Side-chain substitutions in a minibinder against a PadR family regulator

The target is a PadR family transcriptional regulator from Clostridium.

Target sequence: MKGLLKKSINKNIASKDKILSNILETIREEESNEWIKNNLPILLLLLIKRSDNYGNGLVKEVNIIASKRLNNKEGSIYPTLHSLENKGFISSYWIKEGDVERKYYKVTRRGHAYLKEKEKIVEDIKSDRKLINREAFIWS

Starting binder sequence: SMLDELEGAAKQLKPLAAEIDSEELAELAERLARALKKGRKRNIDDPANQPLVDQMEDMIGDVEAILKEREPEVRRAERRAAS

Modelled complex:
Amino acid sequence: MKGLLKKSINKNIASKDKILSNILETIREEESNEWIKNNLPILLLLLIKRSDNYGNGLVKEVNIIASKRLNNKEGSIYPTLHSLENKGFISSYWIKEGDVERKYYKVTRRGHAYLKEKEKIVEDIKSDRKLINREAFIWS
Amino acid sequence: SMLDELEGAAKQLKPLAAEIDSEELAELAERLARALKKGRKRNIDDPANQPLVDQMEDMIGDVEAILKEREPEVRRAERRAAS
């Protein structure tokens, strides 16, 4: 079962014996959801601006940098990429690599302008102590 | 098996794409079918085939993003198919 499908199935498990665990999980869920809504789009734009990449490659990079912020929600990366593309901030193109096809993303002119508009969030990402390798991925 | 489950889901995507008029979903359905055909011919647990596994994971992620975005239309289509 693909990881996204497995996570969806596991979320439906009900247990009344885990009240405190459920409360703590709900708090973490809300904090991660808020960060994903407000920051993940900008982090993805920064990563793609640095180097065009494909979806699973971005999942791997975000997991290295921001696993504490995602809290096992790696599946949220694909909806965020889709939303960014629908808004015209990124575009995609296909490359054949051997006998597989990969869809790469690049930042558009509108995406670059959006990054300048969201300069405060960019600064917040740069200073976020829960992120790893901030200087290496953003400024190198 | 994982490939059996994915192939079953993939067969539902073309009719769904037609029902909700999504060319993006239709294209993904065809690409996923091609990737699954290759996966049937290989040992996907072999690290040499990680690029093919990555490709299928990307396509599945893209499909789920579309279904989430178009959820009301998808739910209506599923209700019509069930009646």

All structures and effects on binding described here are computed rather than measured, and may be mistaken.

The first step, Q55→L in binder helix 3, gives a predicted loss. Glutamine lies against target V100 and E101, and leucine does the same. Nearby, binder R34 loses its salt bridge to E101 and binder P51 leaves V100, although binder D54 and D58 pick up contacts with target Y54 and G55, respectively. A purely hydrophobic side chain may be a poor match for this partly charged patch. The starting sequence remains the working design.

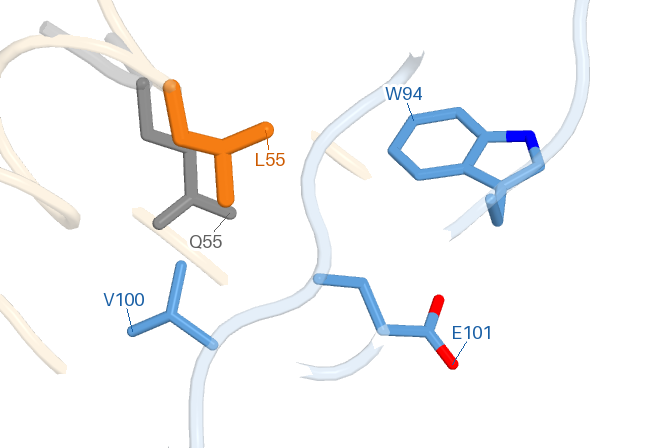
Q55→L beside target W94, V100 and E101, with the old side chain in gray, the new one in orange and target residues in blue. The close-ups each come from a single predicted structure, whose polar contacts are dashed; the text follows the consensus of the predictions, so the two can differ.

With D58→L, one turn along the same helix, predicted binding is much weaker. Aspartate fits against target G55, N56 and Y78, forming hydrogen bonds to Y78 and the backbone of N56. Leucine has a similar branched shape but no side-chain atoms that can make these bonds, which is a likely cause. The variant cannot be placed reliably on the target, so its contacts are unknown. D58 stays.

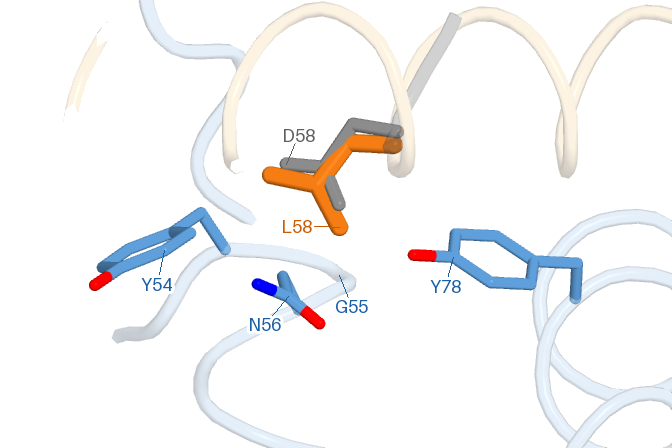
D58→L, with the variant laid onto the earlier pose near target Y54, G55, N56 and Y78.

D58→T is predicted to be deleterious. Threonine only grazes target G55, N56, Y78 and K103, and its hydroxyl does not reproduce the aspartate's hydrogen bonds. The binder shifts, bringing helix 1 against target L5, K16 and I19, while binder R31 and R34 lose their salt bridges to target E101. Polarity alone seems insufficient at position 58, where reach and geometry probably matter too. The substitution is dropped.

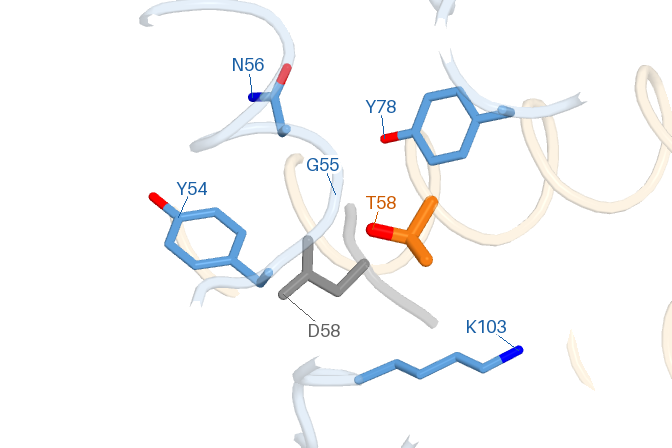
D58→T among target G55, N56, Y78 and K103.

The paired substitution M2→F/D58→N produces a large predicted loss. Position 2, in helix 1, has no lasting contact with the target as either residue. Asparagine at 58 still rests on target Y78 but lacks the earlier hydrogen bonds. Again the binder moves, helix 1 meets the target, and the salt bridges to target E101 disappear. Since asparagine is nearly the shape of aspartate, the carboxylate itself may be what counts, although an effect of F2 cannot be excluded. Neither change is kept.

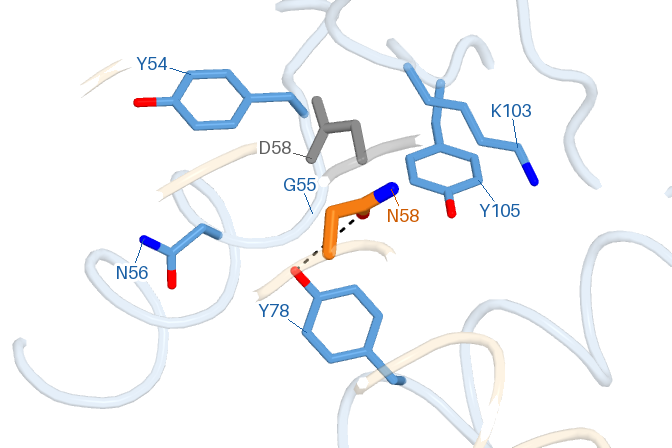
D58→N with target G55, N56, Y78, K103 and Y105.

In helix 2, E24→T is predicted to be roughly neutral. Glutamate makes a hydrogen bond to target H82, whereas the shorter threonine finds no consistent partner, and the pose shifts. That bond appears to contribute little, as often happens when water can satisfy both groups equally well. The working design retains E24.

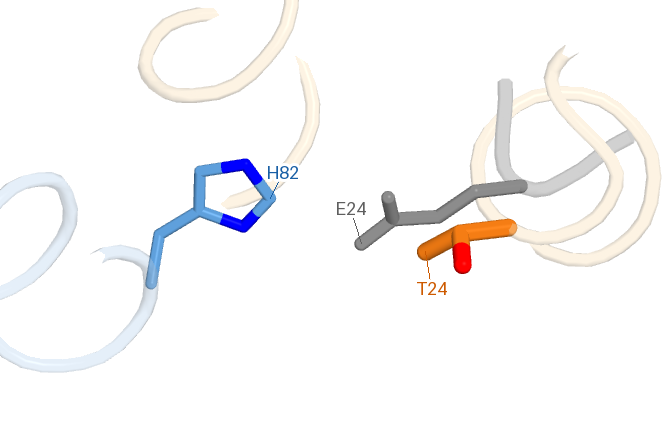
E24→T next to target H82.

K68→L, in helix 3, brings a predicted gain. Lysine only brushes target P79, while leucine settles against it. The proline ring offers a nonpolar surface, and leucine can presumably cover it without drawing a charged group away from water. L68 becomes part of the working design.

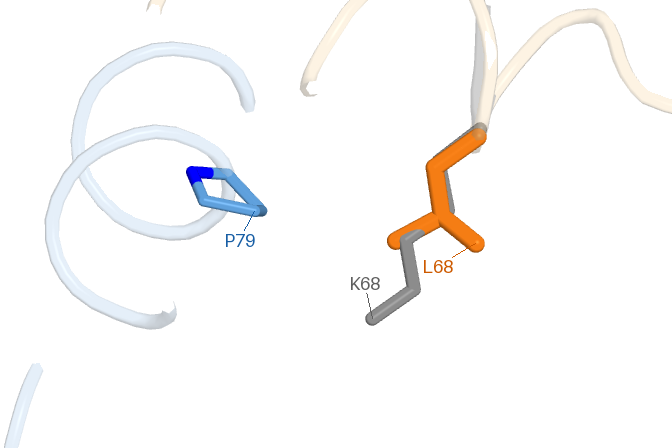
K68→L next to target P79.

After E57→D, predicted binding is about the same. Shortening this helix 3 side chain by one carbon preserves its charge but removes the hydrogen bond to target N56, leaving only a glancing contact with target Y78. The pose adjusts, and binder A65 comes to rest on Y78. Either the lost bond is dispensable or the new packing offsets it. E57 is retained.

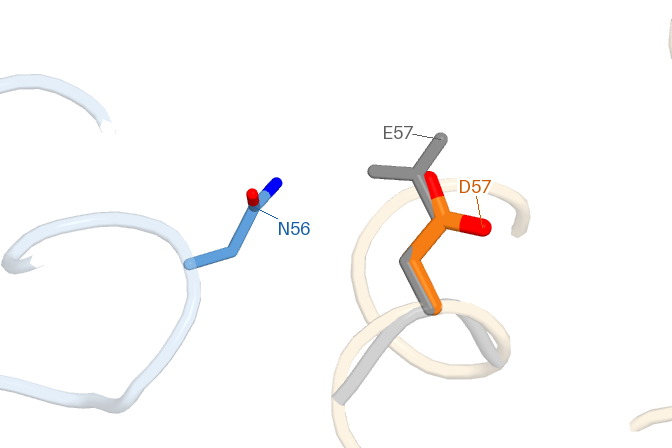
E57→D near target N56.

Predicted binding is weaker with E69→T, farther along helix 3. Glutamate forms hydrogen bonds to H82 and N86, which lie a turn apart on a target helix. Threonine touches H82 but makes neither bond, probably because it is too short. New packing of binder L28 on target W94 and of binder A65 on target Y78 apparently does not compensate, so E69 stays.

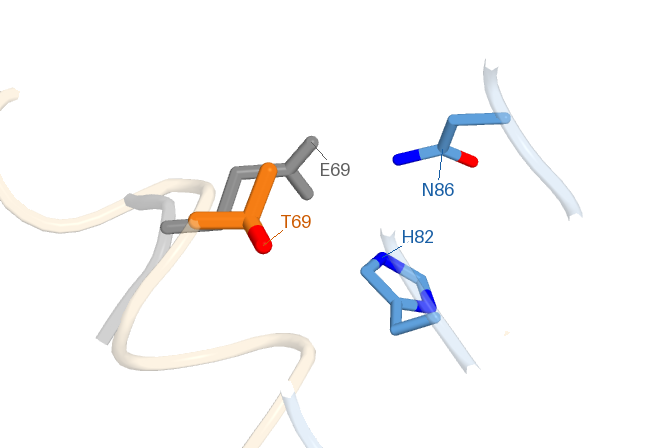
E69→T facing target H82 and N86.

Q55→E is predicted to be beneficial. In the working design, glutamine lies against target V100 and E101 and makes a hydrogen bond to the E101 backbone. Glutamate keeps these contacts and also places a negative charge close to that of E101, which would ordinarily be unfavorable. The contacts therefore do not explain the gain. Taken with the leucine result, it suggests that a long polar side chain suits this position. E55 is carried forward along with L68.

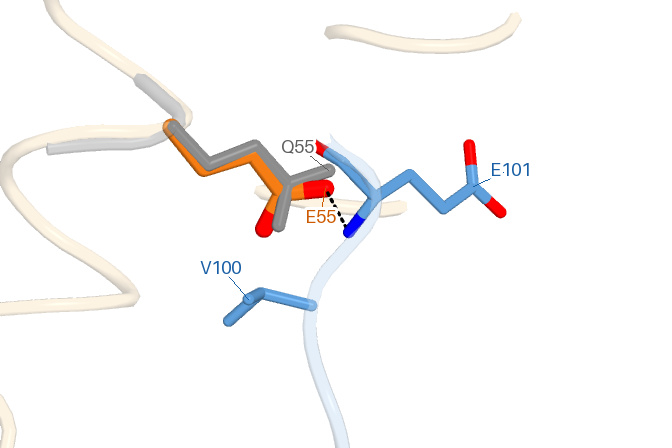
Q55→E beside target V100 and E101.

The step E55→Q/A65→G makes predicted binding much weaker. The first substitution undoes the preceding gain with little change in contacts. The second removes the methyl group that sits against target P79 and H82, leaving glycine in only faint contact. Elsewhere, binder D54 loses its salt bridge to target K60, and binder E57 its hydrogen bond to target N56. Because the loss exceeds what the reversal alone would suggest, glycine probably adds a cost, through poorer packing or a less stable helix. Both changes are discarded.

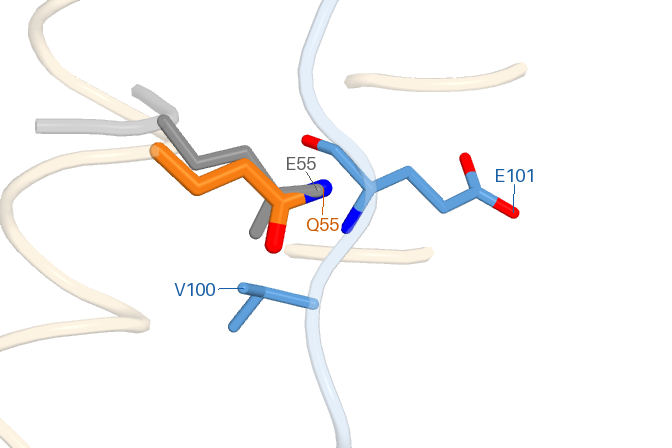
E55→Q beside target V100 and E101.

D62→S, in the middle of helix 3, leaves predicted binding essentially unchanged. Aspartate forms a salt bridge with target K103. Serine gives this up and, in a shifted pose, only skims target Y78 and Y105. The salt bridge seems to be worth little overall, perhaps because its attraction is offset by the cost of stripping water from a carboxylate among aromatic rings. The working design is unaltered.

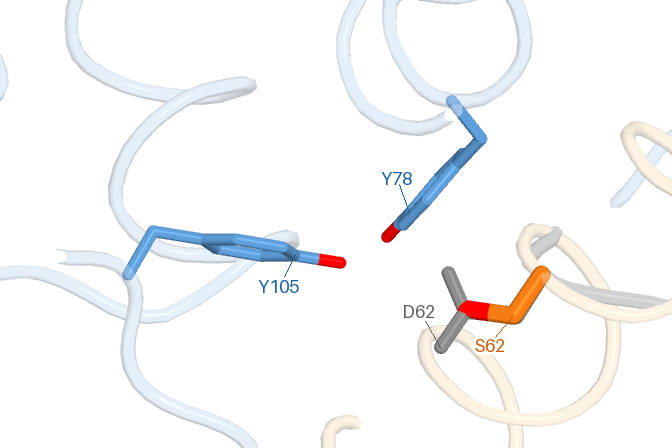
D62→S near target Y78 and Y105, with the old binder laid onto the new pose.

A10→L/D62→M yields a predicted gain. Position 10, in helix 1, has no stable target contact before or after. At 62, methionine trades the salt bridge for packing against target Y78, W94 and K103. Its flexible, nonpolar side chain is plausibly a good fit for the aromatic rings and the hydrocarbon stem of the lysine. Binder D54 also gains a hydrogen bond to target Y54, while binder P51 and L52 leave target V100. This step alone cannot apportion the credit, and both substitutions enter the working design.

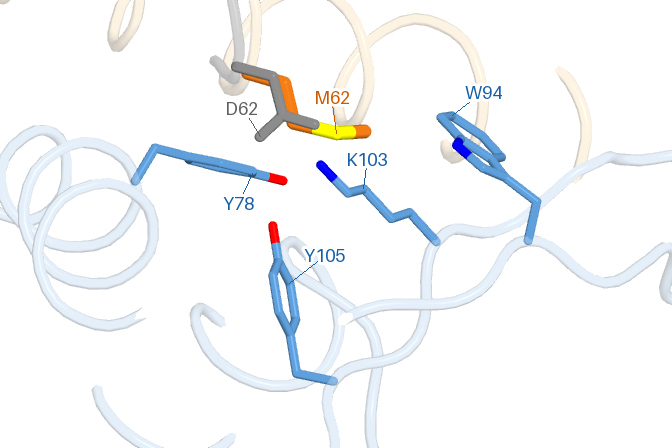
D62→M among target Y78, W94, K103 and Y105.

M59→K/A65→L, both in helix 3, is predicted to be strongly deleterious. Lysine keeps methionine's contact with target W94 and adds a hydrogen bond to the backbone of target E101. Leucine, like alanine, touches target Y78, P79 and H82. However, the binder shifts, so that its D58 no longer packs against Y78 and its L68 leaves P79. Leucine may be too bulky for a close-fitting site, or lysine's charge may be costly beside W94. The two effects cannot be separated, and neither substitution is kept.

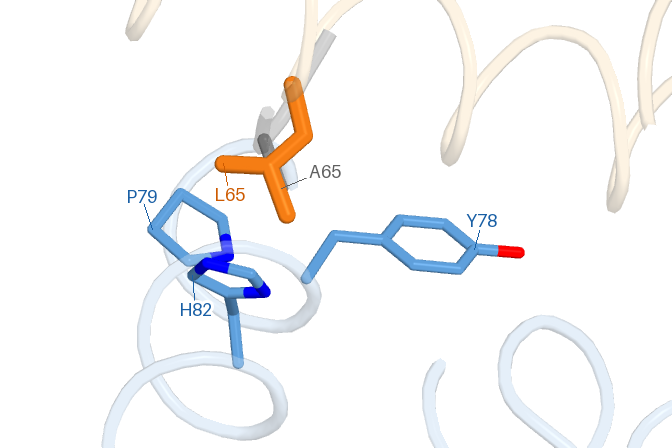
A65→L facing target Y78, P79 and H82.

The reversal M62→D, with L10 left in place, gives a predicted loss. The salt bridge to target K103 returns at the expense of methionine's packing on Y78, W94 and K103. As the pose changes, binder P51 and L52 regain target V100, but binder L28 leaves W94. This step isolates position 62 and shows that methionine is favored over aspartate there, while leaving the contribution of L10 unsettled. M62 stays.

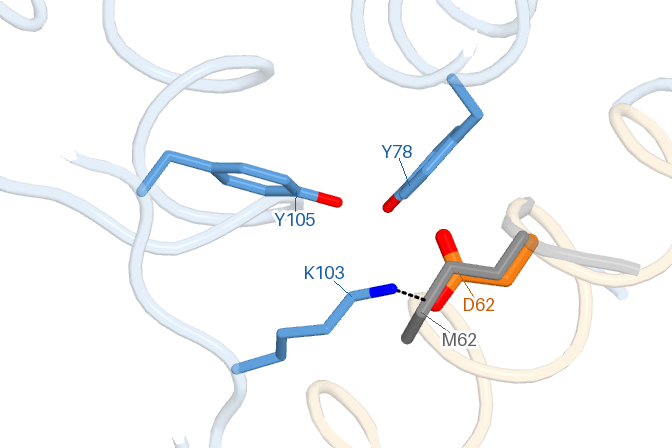
M62→D near target Y78, K103 and Y105, with the old binder laid onto the new pose.

Predicted binding is much weaker after A35→V/M62→E. Glutamate, like aspartate, pairs with target K103 in place of the aromatic packing. The binder moves, its L28 leaves target W94, and its R34 loses the salt bridge to target E101. A longer acid thus appears no substitute for methionine. Position 35, in helix 2, has no persistent target contact, but valine is less comfortable in helices than alanine and may share the blame. The pair is dropped.

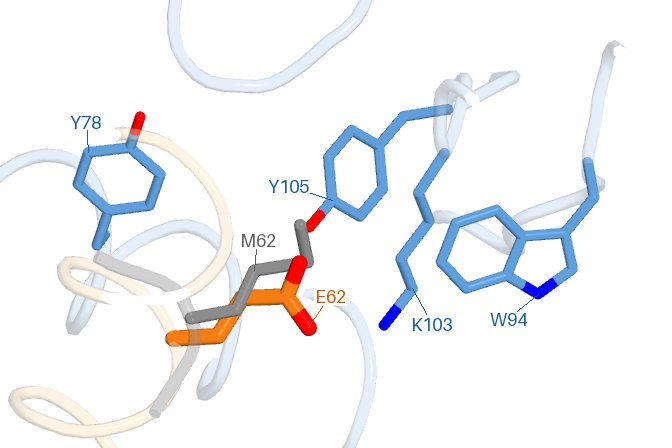
M62→E among target Y78, W94, K103 and Y105.

D58→M results in a large predicted loss. In a shifted pose, methionine lies against target Y78, W94, R102 and K103, but the hydrogen bonds to Y78 and the target N56 backbone are gone. Binder D54 also loses its contacts with target Y54 and its salt bridge to R102. The side chain that suits position 62 is thus disfavored just one turn away, presumably because nonpolar packing cannot replace precisely placed hydrogen bonds. D58 is retained.

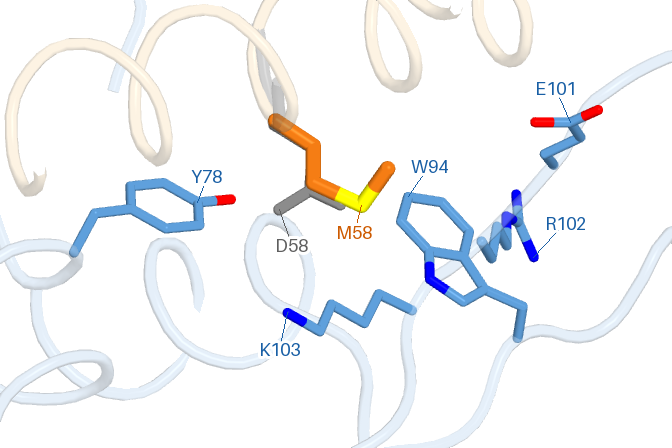
D58→M near target Y78, W94, R102 and K103, with the old binder laid onto the new pose.

The best design overall carries A10→L/Q55→E/D62→M/K68→L. Its predicted binding is much stronger than that of the starting binder, and its interface is modelled with confidence.

Final binder sequence: SMLDELEGALKQLKPLAAEIDSEELAELAERLARALKKGRKRNIDDPANQPLVDEMEDMIGMVEAILLEREPEVRRAERRAAS

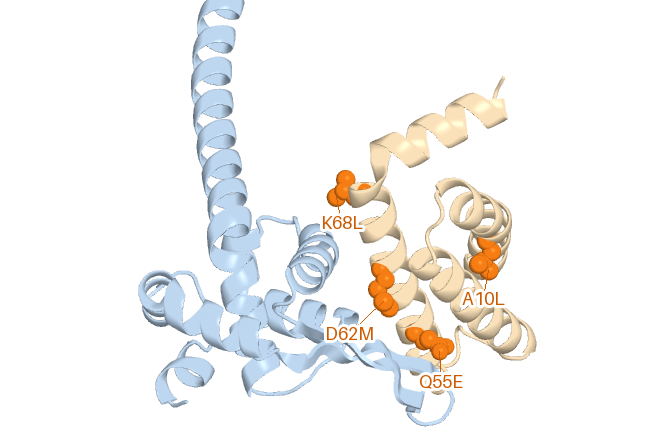
The whole final complex, with the target in pale blue, the binder in pale orange and the side chains that differ from the start as orange spheres.

For this target, the predictions favor a binder whose helix 3 combines specific polar contacts with nonpolar packing. Position 58 calls for aspartate, hydrogen bonded to target Y78 and the N56 backbone, as every variant that replaces it has weaker predicted binding. Glutamate is preferred at 69, where it reaches target H82 and N86, and at 55, for reasons the contacts leave unclear. Methionine suits 62, against target Y78, W94 and K103, and leucine suits 68, against target P79. Alanine looks the safest choice at 65, though its alternatives appear only alongside other changes.

Around this core, binder D54 pairs with target K60 and R102, binder L28 and M59 cover target W94, and the basic binder residues R31, R34, K38 and R42 engage the target's acidic D99 and E101 patch. None of these binder positions is tested alone. The predictions argue against replacing D58, shortening E69 to threonine, placing leucine at 55 or returning an acid to 62, and more tentatively against glycine or bulk at 65 and lysine at 59.